# Tuning a nanobody against an OmpA family protein

A lone tryptophan marks the site that this nanobody is modelled to occupy on its target, an OmpA family protein from Paracidovorax. The sequence used may be just one domain of that protein.

Target sequence: MPEDGTIAEFTGTDATLPPEALALLDVVAADKSSATQRWEIKGYSDRKAVKNAREVALARALAVRKELVARGIPTQNLRVMYSTAQEREAVTVLPR

Starting nanobody: QVQLQESGGGLVQAGGSLRLSCAASGSLSSAYRLGWYRQAPGKQRELVAVIFFDRKGAADSVKGRFTISRDNAKNTVYLQMDSLRPEDTAVYYCNAGTRGGRGSNYWGQGTQVTVSS

Folding the sequences together gives this model.
């Protein structure tokens, strides 16, 4: 497991980003020195624990994408991914 | 795993400066997130400054006044606080998020900073 990059952890089917997560996204978006920096956004929800895990995982990733776009990150620099194969309720941002 | 210990807090007059240190018991080179948070009485803990994948940032309320830095050789994170104001009075906590596994999230016990007018 090389890098984590956790922005938020969740319970149940929640996808609402807490204030601490928004503050981290401010930092991600504040460094304008790398206009070409790409980011991988990955949402997680365990399909063994959550009925609609794929939808939940994607919603978490899209919530982060929405906030980064609002903060000025170009959409071509953002890749949205999800996983339902892990026992994890989270969303991550990794530089690529 | 990693234990964090803050130091450098104290009483300082408004307009003054203070440098907080956070010593780690293990290597910080694996950390994707290193941060300083603060909590004033009756308020929720808030982010002050952070290094996230080597990108530095600070909350708007302290931007330009507080600077986060790290010294990997000393396994130490610093918060340089300049132009201090009474509203900066709080307990300051060091935080680290390390790679590998979920929930690798470490907090120090905090150091008090009191800014008198």
């Amino acid at each position: 497991m090389p890098e984590d990059g956790t922005i938020a952890e969740f319970t149940g089917t929640d996808a609402t980003l807490p204030p601490e997560a928004l503050a981290l996204l401010d930092v991600v978006a504040a460094d304008k020195s790398s206009a070409t920096q790409r980011w991988e956004i990955k949402g997680y929800s365990d399909r063994k624990a959550v009925k609609n895990a794929r939808e939940v995982a994607l919603a978490r990733a899209l919530a982060v994408r929405k906030e980064l776009v609002a903060r000025g990150i170009p959409t071509q620099n953002l890749r949205v991914m999800y996983s339902t194969a892990q026992e994890r309720e989270a969303v991550t941002v990794l530089p690529r | 795993q990693v234990q964090l210990q803050e130091s450098g807090g104290g009483l300082v007059q408004a307009g003054g400066s203070l440098r907080l240190s956070c010593a780690a018991s293990g290597s910080l080179s694996s950390a994707y997130r290193l941060g300083w948070y603060r909590q004033a009485p009756g308020k929720q803990r808030e982010l002050v400054a952070v290094i996230f994948f080597d990108r530095k940032g600070a909350a708007d309320s302290v931007k330009g006044r507080f600077t986060i830095s790290r010294d990997n050789a000393k396994n130490t994170v610093y918060l340089q606080m300049d132009s201090l104001r009474p509203e900066d009075t709080a307990v300051y906590y060091c935080n680290a998020g390390t790679r590998g596994g979920r929930g690798s999230n470490y907090w120090g016990q905090g150091t008090q900073v009191t800014v008198s007018s």

Numbering is sequential along each chain, with no antibody scheme. All structures and binding outcomes here come from computation, and none from measurement.

The target's tryptophan, W39, lies on a strand, as do I7 and V93 to P95. The site also includes a loop from P2 to T6, a helix bearing E20, A23, L24, V27 and V28, and the loop residue D31. Every change is made to the nanobody, and each mutant is compared with the template, the best design so far.

## 1. Y32→R

Y32 in CDR1 rests against target D4 and G5. What does arginine do here?

Predicted binding is reduced. R32 forms a salt bridge with target E3 and still touches D4, but leaves G5. New polar contacts appear elsewhere too, yet they apparently cannot replace a ring lying along the loop.

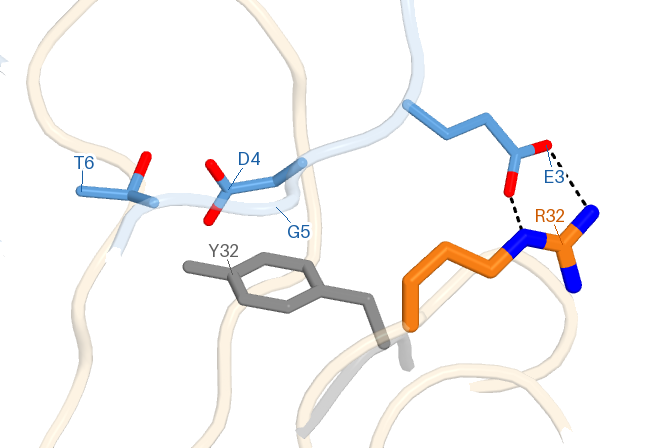
Y32→R near target E3 to T6, with the old side chain gray, the new one orange and target residues blue. These views use one predicted model apiece and draw its polar contacts as dashes; only those that persist from model to model count as bonds in the text.

## 2. Y32→D + R55→S + G57→S

Besides Y32 on the loop, this mutant alters CDR2, where R55 pairs with target D31, lies against W39 and hydrogen-bonds to Q37, and G57 grazes V27. How does it fare?

It scores far below the template, with no reliable placement on the target. An acid facing an acidic loop and a lost salt bridge are both plausible causes.

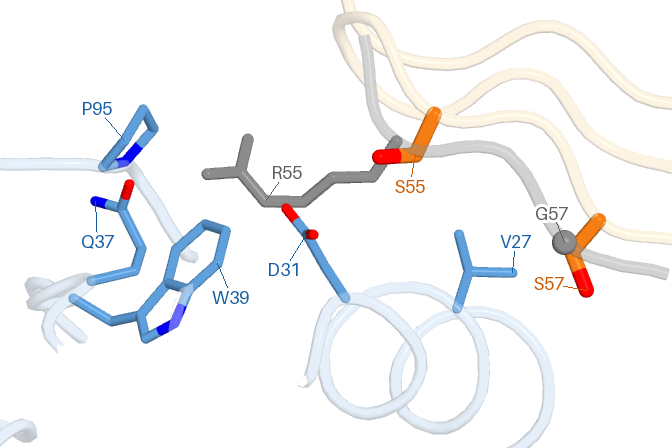
R55→S + G57→S near target V27, D31, Q37 and W39.

## 3. R55→E

R55 offers a positive charge to target D31 and a long chain to W39. What follows from reversing the charge?

Predicted binding is much weaker, and the complex becomes uncertain. Glutamate probably turns attraction to D31 into repulsion.

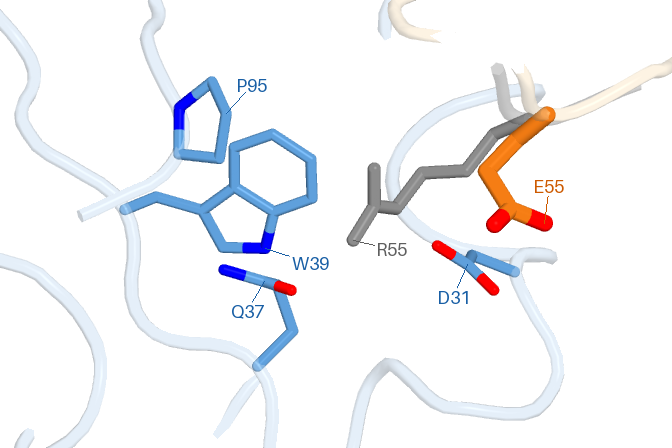
R55→E near target D31, Q37 and W39.

## 4. F52→P + G57→R + R99→K

F52 in CDR2 covers target G5, I7, L24 and V28, while G57 brushes V27 and R99 in CDR3 brushes P2 and D4. What is the combined effect?

The set is computed to be highly unfavorable, leaving no dependable binding geometry. Proline removes a broad hydrophobic face and may distort CDR2, though the other changes could contribute.

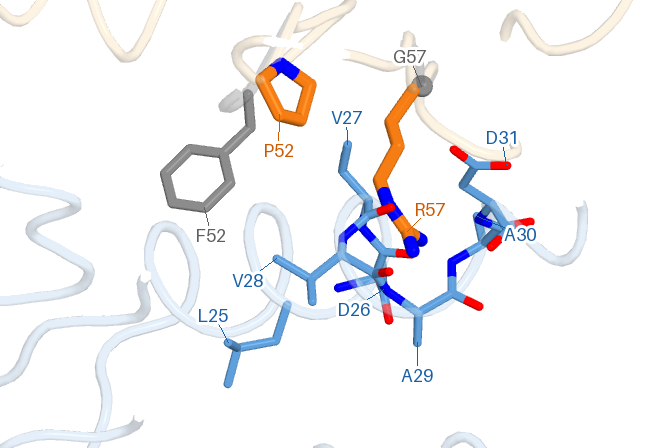
F52→P + G57→R, laid onto the template's pose, near target L25 to D31.

## 5. F53→N

F53 in CDR2 sits against target G5, L94 and P95. How does a small polar residue compare?

Predicted binding is sharply reduced, and the nanobody finds no settled position. Asparagine's amide is probably ill suited to this nonpolar patch.

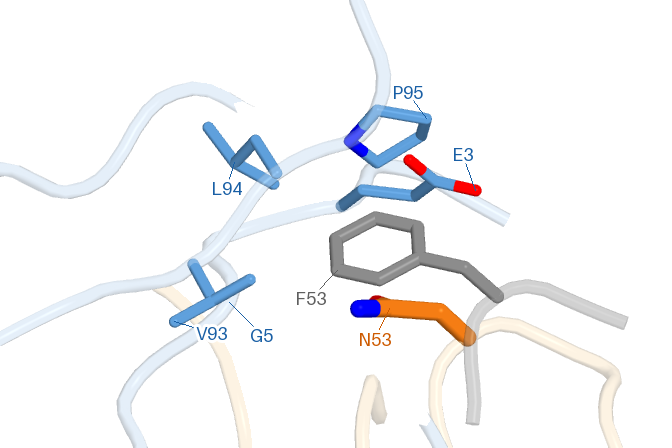
F53→N near target G5, V93, L94 and P95.

## 6. R33→W

R33 in CDR1 leans on target L24. What happens with tryptophan beside that leucine?

The mutant scores far below the template and cannot be placed with confidence. The rigid double ring may be too bulky for a space that accepts a flexible chain.

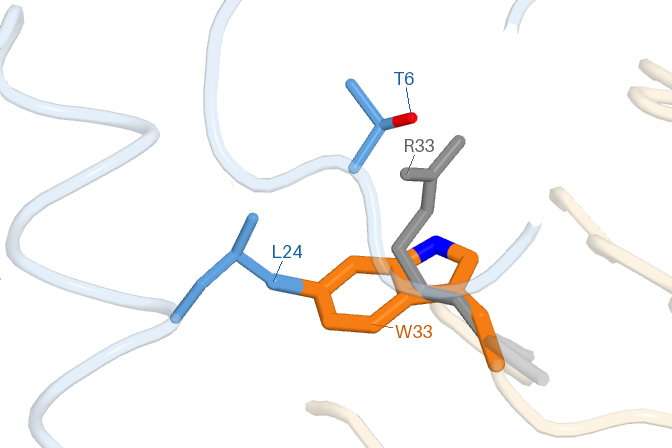
R33→W near target T6 and L24.

## 7. F52→Y + F53→L + G100→P

F52 spans target G5, I7, L24 and V28, F53 meets G5, L94 and P95, and G100 in CDR3 skims M1. How do these three changes play out?

Predicted binding is much weaker. Y52 keeps the hydrophobic contacts and hydrogen-bonds to the backbone of target G5, L53 moves to P2, and P100 meets D4 and R88. The contacts do not explain the drop, although a partly buried hydroxyl or a stiffened CDR3 might.

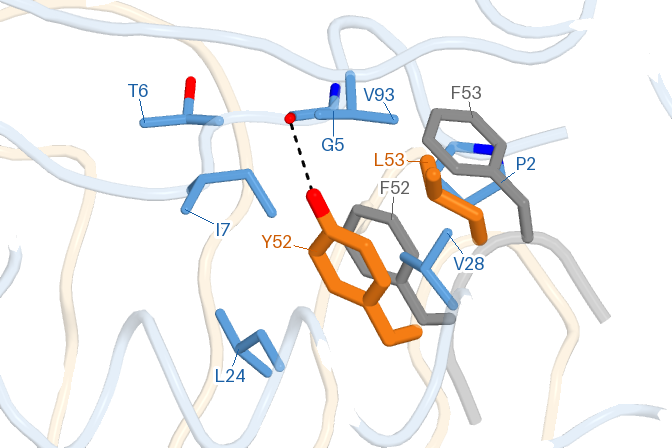
F52→Y + F53→L near target P2, G5, I7, L24 and V28.

## 8. F52→L + G101→S + R102→H

F52 links the target's G5 and I7 to its helix, whereas G101 and R102 in CDR3 have no lasting contact. What does this combination yield?

It is computed to be strongly unfavorable. L52 touches target L24 and V27 but misses G5, I7 and V28, and binder V50 loses L24. S101 grazes target P2, H102 meets R88, and binder Y32 and F53 gain contacts. Leucine may be too small to fill the ring's space, but it is not tested alone.

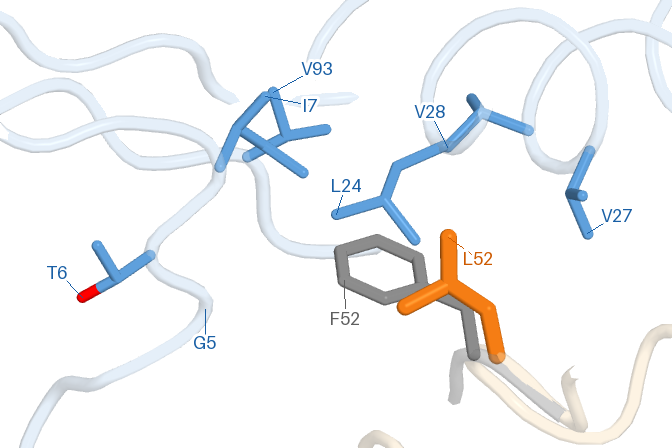
F52→L near target G5, I7, L24, V27 and V28.

## 9. F53→L

F53 contacts target G5, L94 and P95. What does leucine do without the other changes of mutant 7?

Predicted binding is improved, and this mutant becomes the template. L53 lies against target P2. Binder Y32 gains a hydrogen bond to T6 and framework Y37 reaches E20, while V50 lets go of V27. Leucine may let the nanobody settle better while keeping the position nonpolar. The loss in mutant 7 thus probably involves F52→Y, G100→P or both.

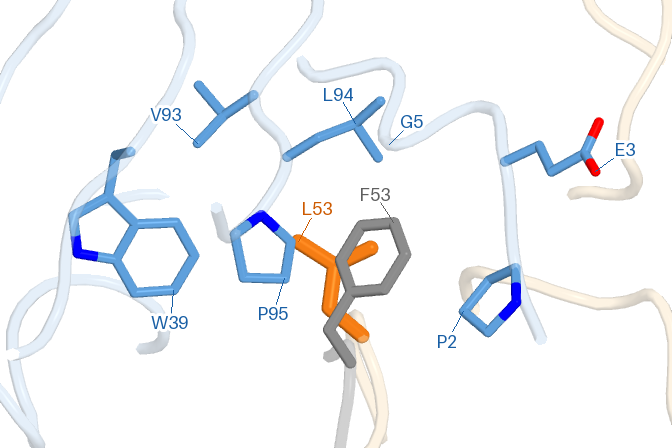
F53→L near target P2, G5, W39, L94 and P95.

## 10. Y32→W + T98→L + G103→R

Y32 now touches target P2, D4, G5 and T6, with a hydrogen bond to T6. In CDR3, T98 grazes D4 and G103 has no regular partner. What comes of enlarging all three?

Predicted binding is stronger, so all three changes enter the template. W32 lies along target E3 to T6, R103 forms a salt bridge with E3, and L98 makes no stable contact.

The nanobody also shifts. Its R99 pairs with target D4, Y37 hydrogen-bonds to E20, and R33 trades L24 for E20. In the framework, R45 loses a salt bridge to E20 and L47 leaves A23. A broad ring flanked by positive charges plausibly suits the acidic loop, but no single change can take the credit.

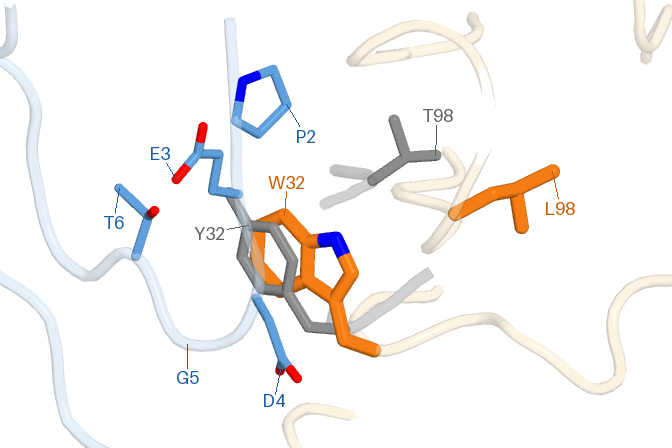
Y32→W + T98→L near target P2 to T6.

## 11. K56→I

K56 in CDR2 only brushes target V27. How does isoleucine compare?

The mutant scores below the template. I56 brushes V27 just as lightly, so the contacts offer no explanation. Losing a positive charge near an acidic site is one possibility.

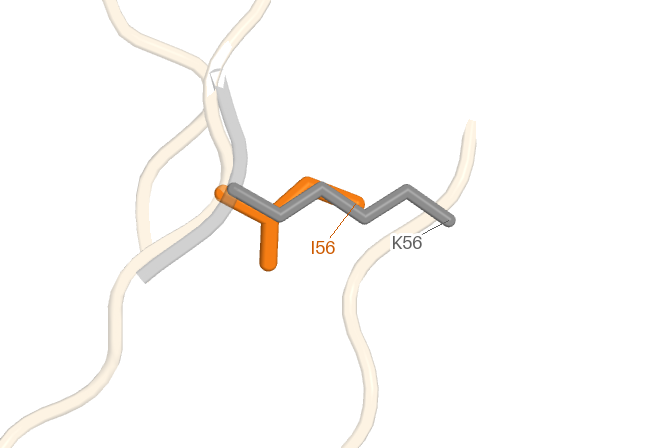
K56→I, with no target residue close enough to be drawn.

## 12. R33→W + L53→K + R103→L

In the template, R33 pairs with target E20, L53 touches L94, and R103 pairs with E3. What results from replacing them together?

Predicted binding is greatly reduced, with no trustworthy arrangement of the two proteins. Both salt bridges become impossible, a charge faces a nonpolar patch, and the tryptophan of mutant 6 returns. Any of these could matter.

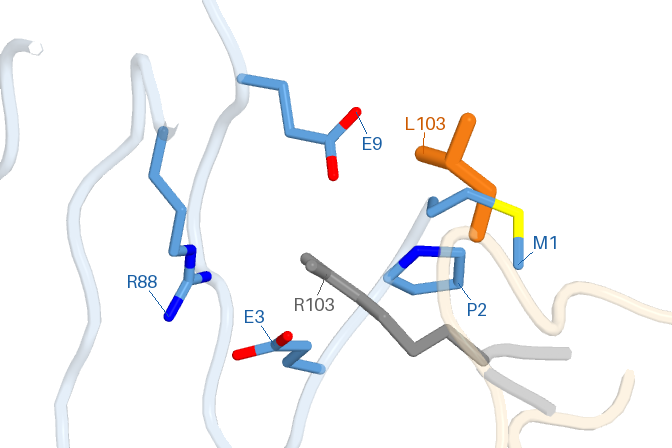
R103→L, laid onto the template's pose, near target M1, P2, E3, E9 and R88.

## 13. R55→L

R55 touches target W39 and forms a salt bridge with D31. What does an uncharged chain do there?

Predicted binding is weaker. L55 keeps W39 but loses D31. Farther off, binder W32 leaves E3 and Y37 loses its hydrogen bond to E20. Alongside the larger drop with glutamate, this suggests that nonpolar contact does part of the job and positive charge completes it.

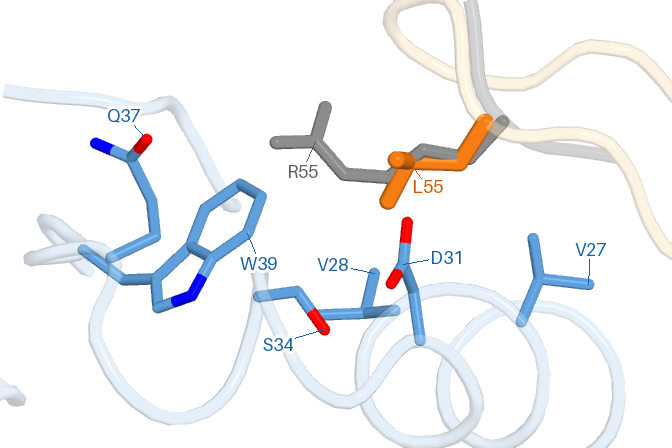
R55→L near target D31, Q37 and W39.

## 14. W32→N + R33→H + R99→H

W32 covers target E3 to T6, while R33 and R99 pair with E20 and D4. How do shorter polar residues perform?

They are computed to be unfavorable, and the nanobody shifts. N32 hydrogen-bonds to the backbone of target G5 and T6, H33 meets L24, and H99 hardly reaches D4. Binder Y37 loses its bond to E20, and V50 leaves L24. The new hydrogen bonds apparently do not repay the lost ring and salt bridges.

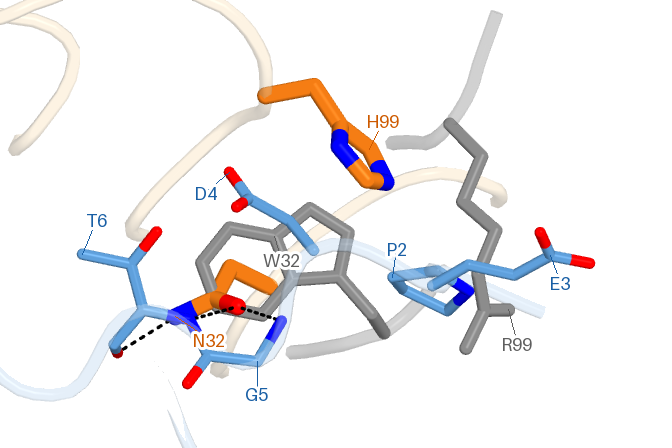
W32→N + R99→H near target P2 to T6.

## 15. R33→L + G97→R + S104→G

R33 forms a salt bridge with target E20, while G97 and S104 in CDR3 have no persistent contact. Where does this set land?

It scores above the template and replaces it. L33 rests on target L24, R97 takes over the salt bridge with E20, and G104 stays out of contact. The likely gain is a division of labor, with leucine meeting leucine and arginine meeting glutamate, though no change is isolated.

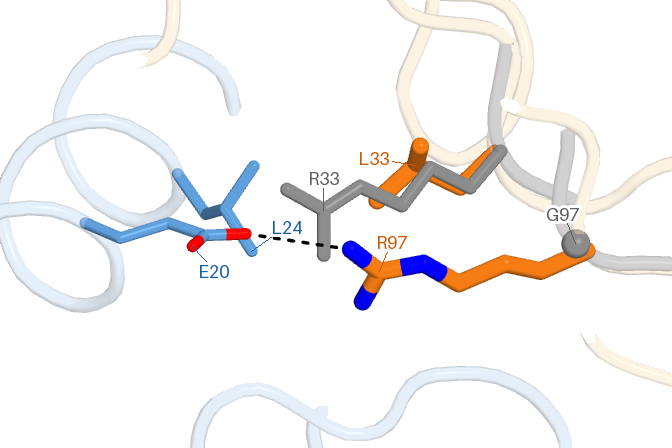
R33→L + G97→R near target E20 and L24.

## 16. W32→I + G57→W + R103→M

W32 lies along target E3 to T6, G57 skims V27, and R103 pairs with E3. What do these hydrophobic replacements bring?

Predicted binding is far weaker, and no convincing complex emerges. The acidic loop loses both a ring and a charge partner, and tryptophan may not fit in place of glycine.

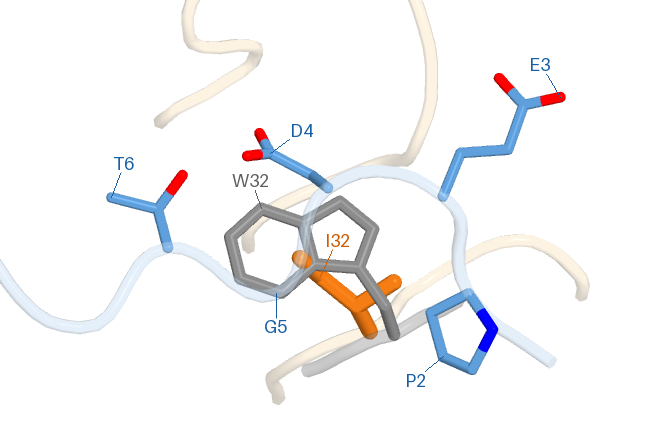
W32→I near target P2 to T6.

## 17. L53→V

L53 now makes only light contact with target D4, G5, W39 and V93 to P95. What is the effect of shortening it?

Predicted binding is greatly reduced, even though V53 sits against target W39 and P95. The contacts do not account for this. Valine branches next to the backbone, which may disturb the shape of CDR2.

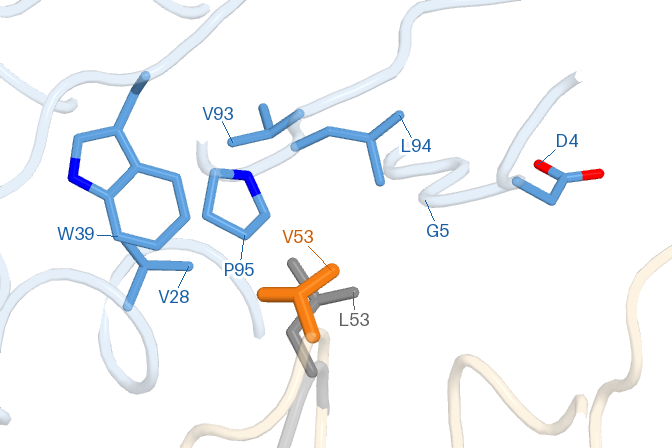
L53→V near target G5, W39, V93, L94 and P95.

## What this target wants

The best design is mutant 15, which carries Y32→W + R33→L + F53→L + G97→R + T98→L + G103→R + S104→G. It scores far above the starting nanobody, and its interface is predicted with confidence.

Final nanobody: QVQLQESGGGLVQAGGSLRLSCAASGSLSSAWLLGWYRQAPGKQRELVAVIFLDRKGAADSVKGRFTISRDNAKNTVYLQMDSLRPEDTAVYYCNARLRGGRRGNYWGQGTQVTVSS

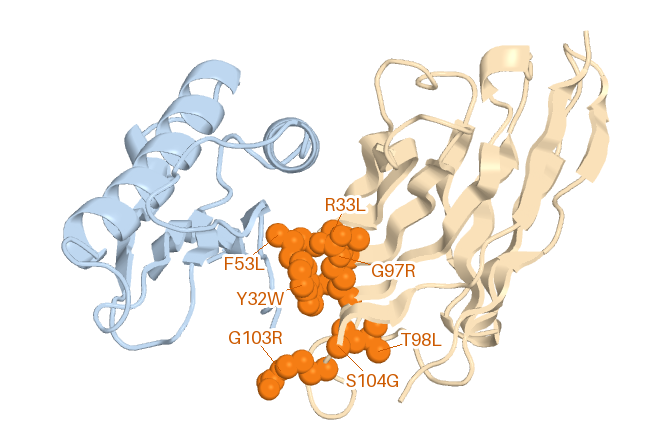
The final complex, with the target pale blue, the nanobody pale orange and side chains that differ from the start as orange spheres.

The predictions favor a hydrophobic center. Binder F52 spans target G5, I7, L24 and V28, while L33 and V50 join it on L24. A broad aromatic residue, W32, lies along target E3 to T6. At binder position 53, leucine does best of the residues tried, despite its light contacts.

Around this center, the predictions favor arginines facing the target's acids: binder R55 with D31 and against W39, R97 with E20, R99 with D4, and R103 with E3. Framework Y37 adds a hydrogen bond to E20. The evidence is most direct for R55, since the other arginines change only in combinations.

The single changes argue against arginine at binder position 32, tryptophan at 33, asparagine or valine at 53, glutamate or leucine at 55, and isoleucine at 56. Every mutant that replaces F52 or G57 also scores far below its template, although always with other changes present, so the predictions favor leaving both alone.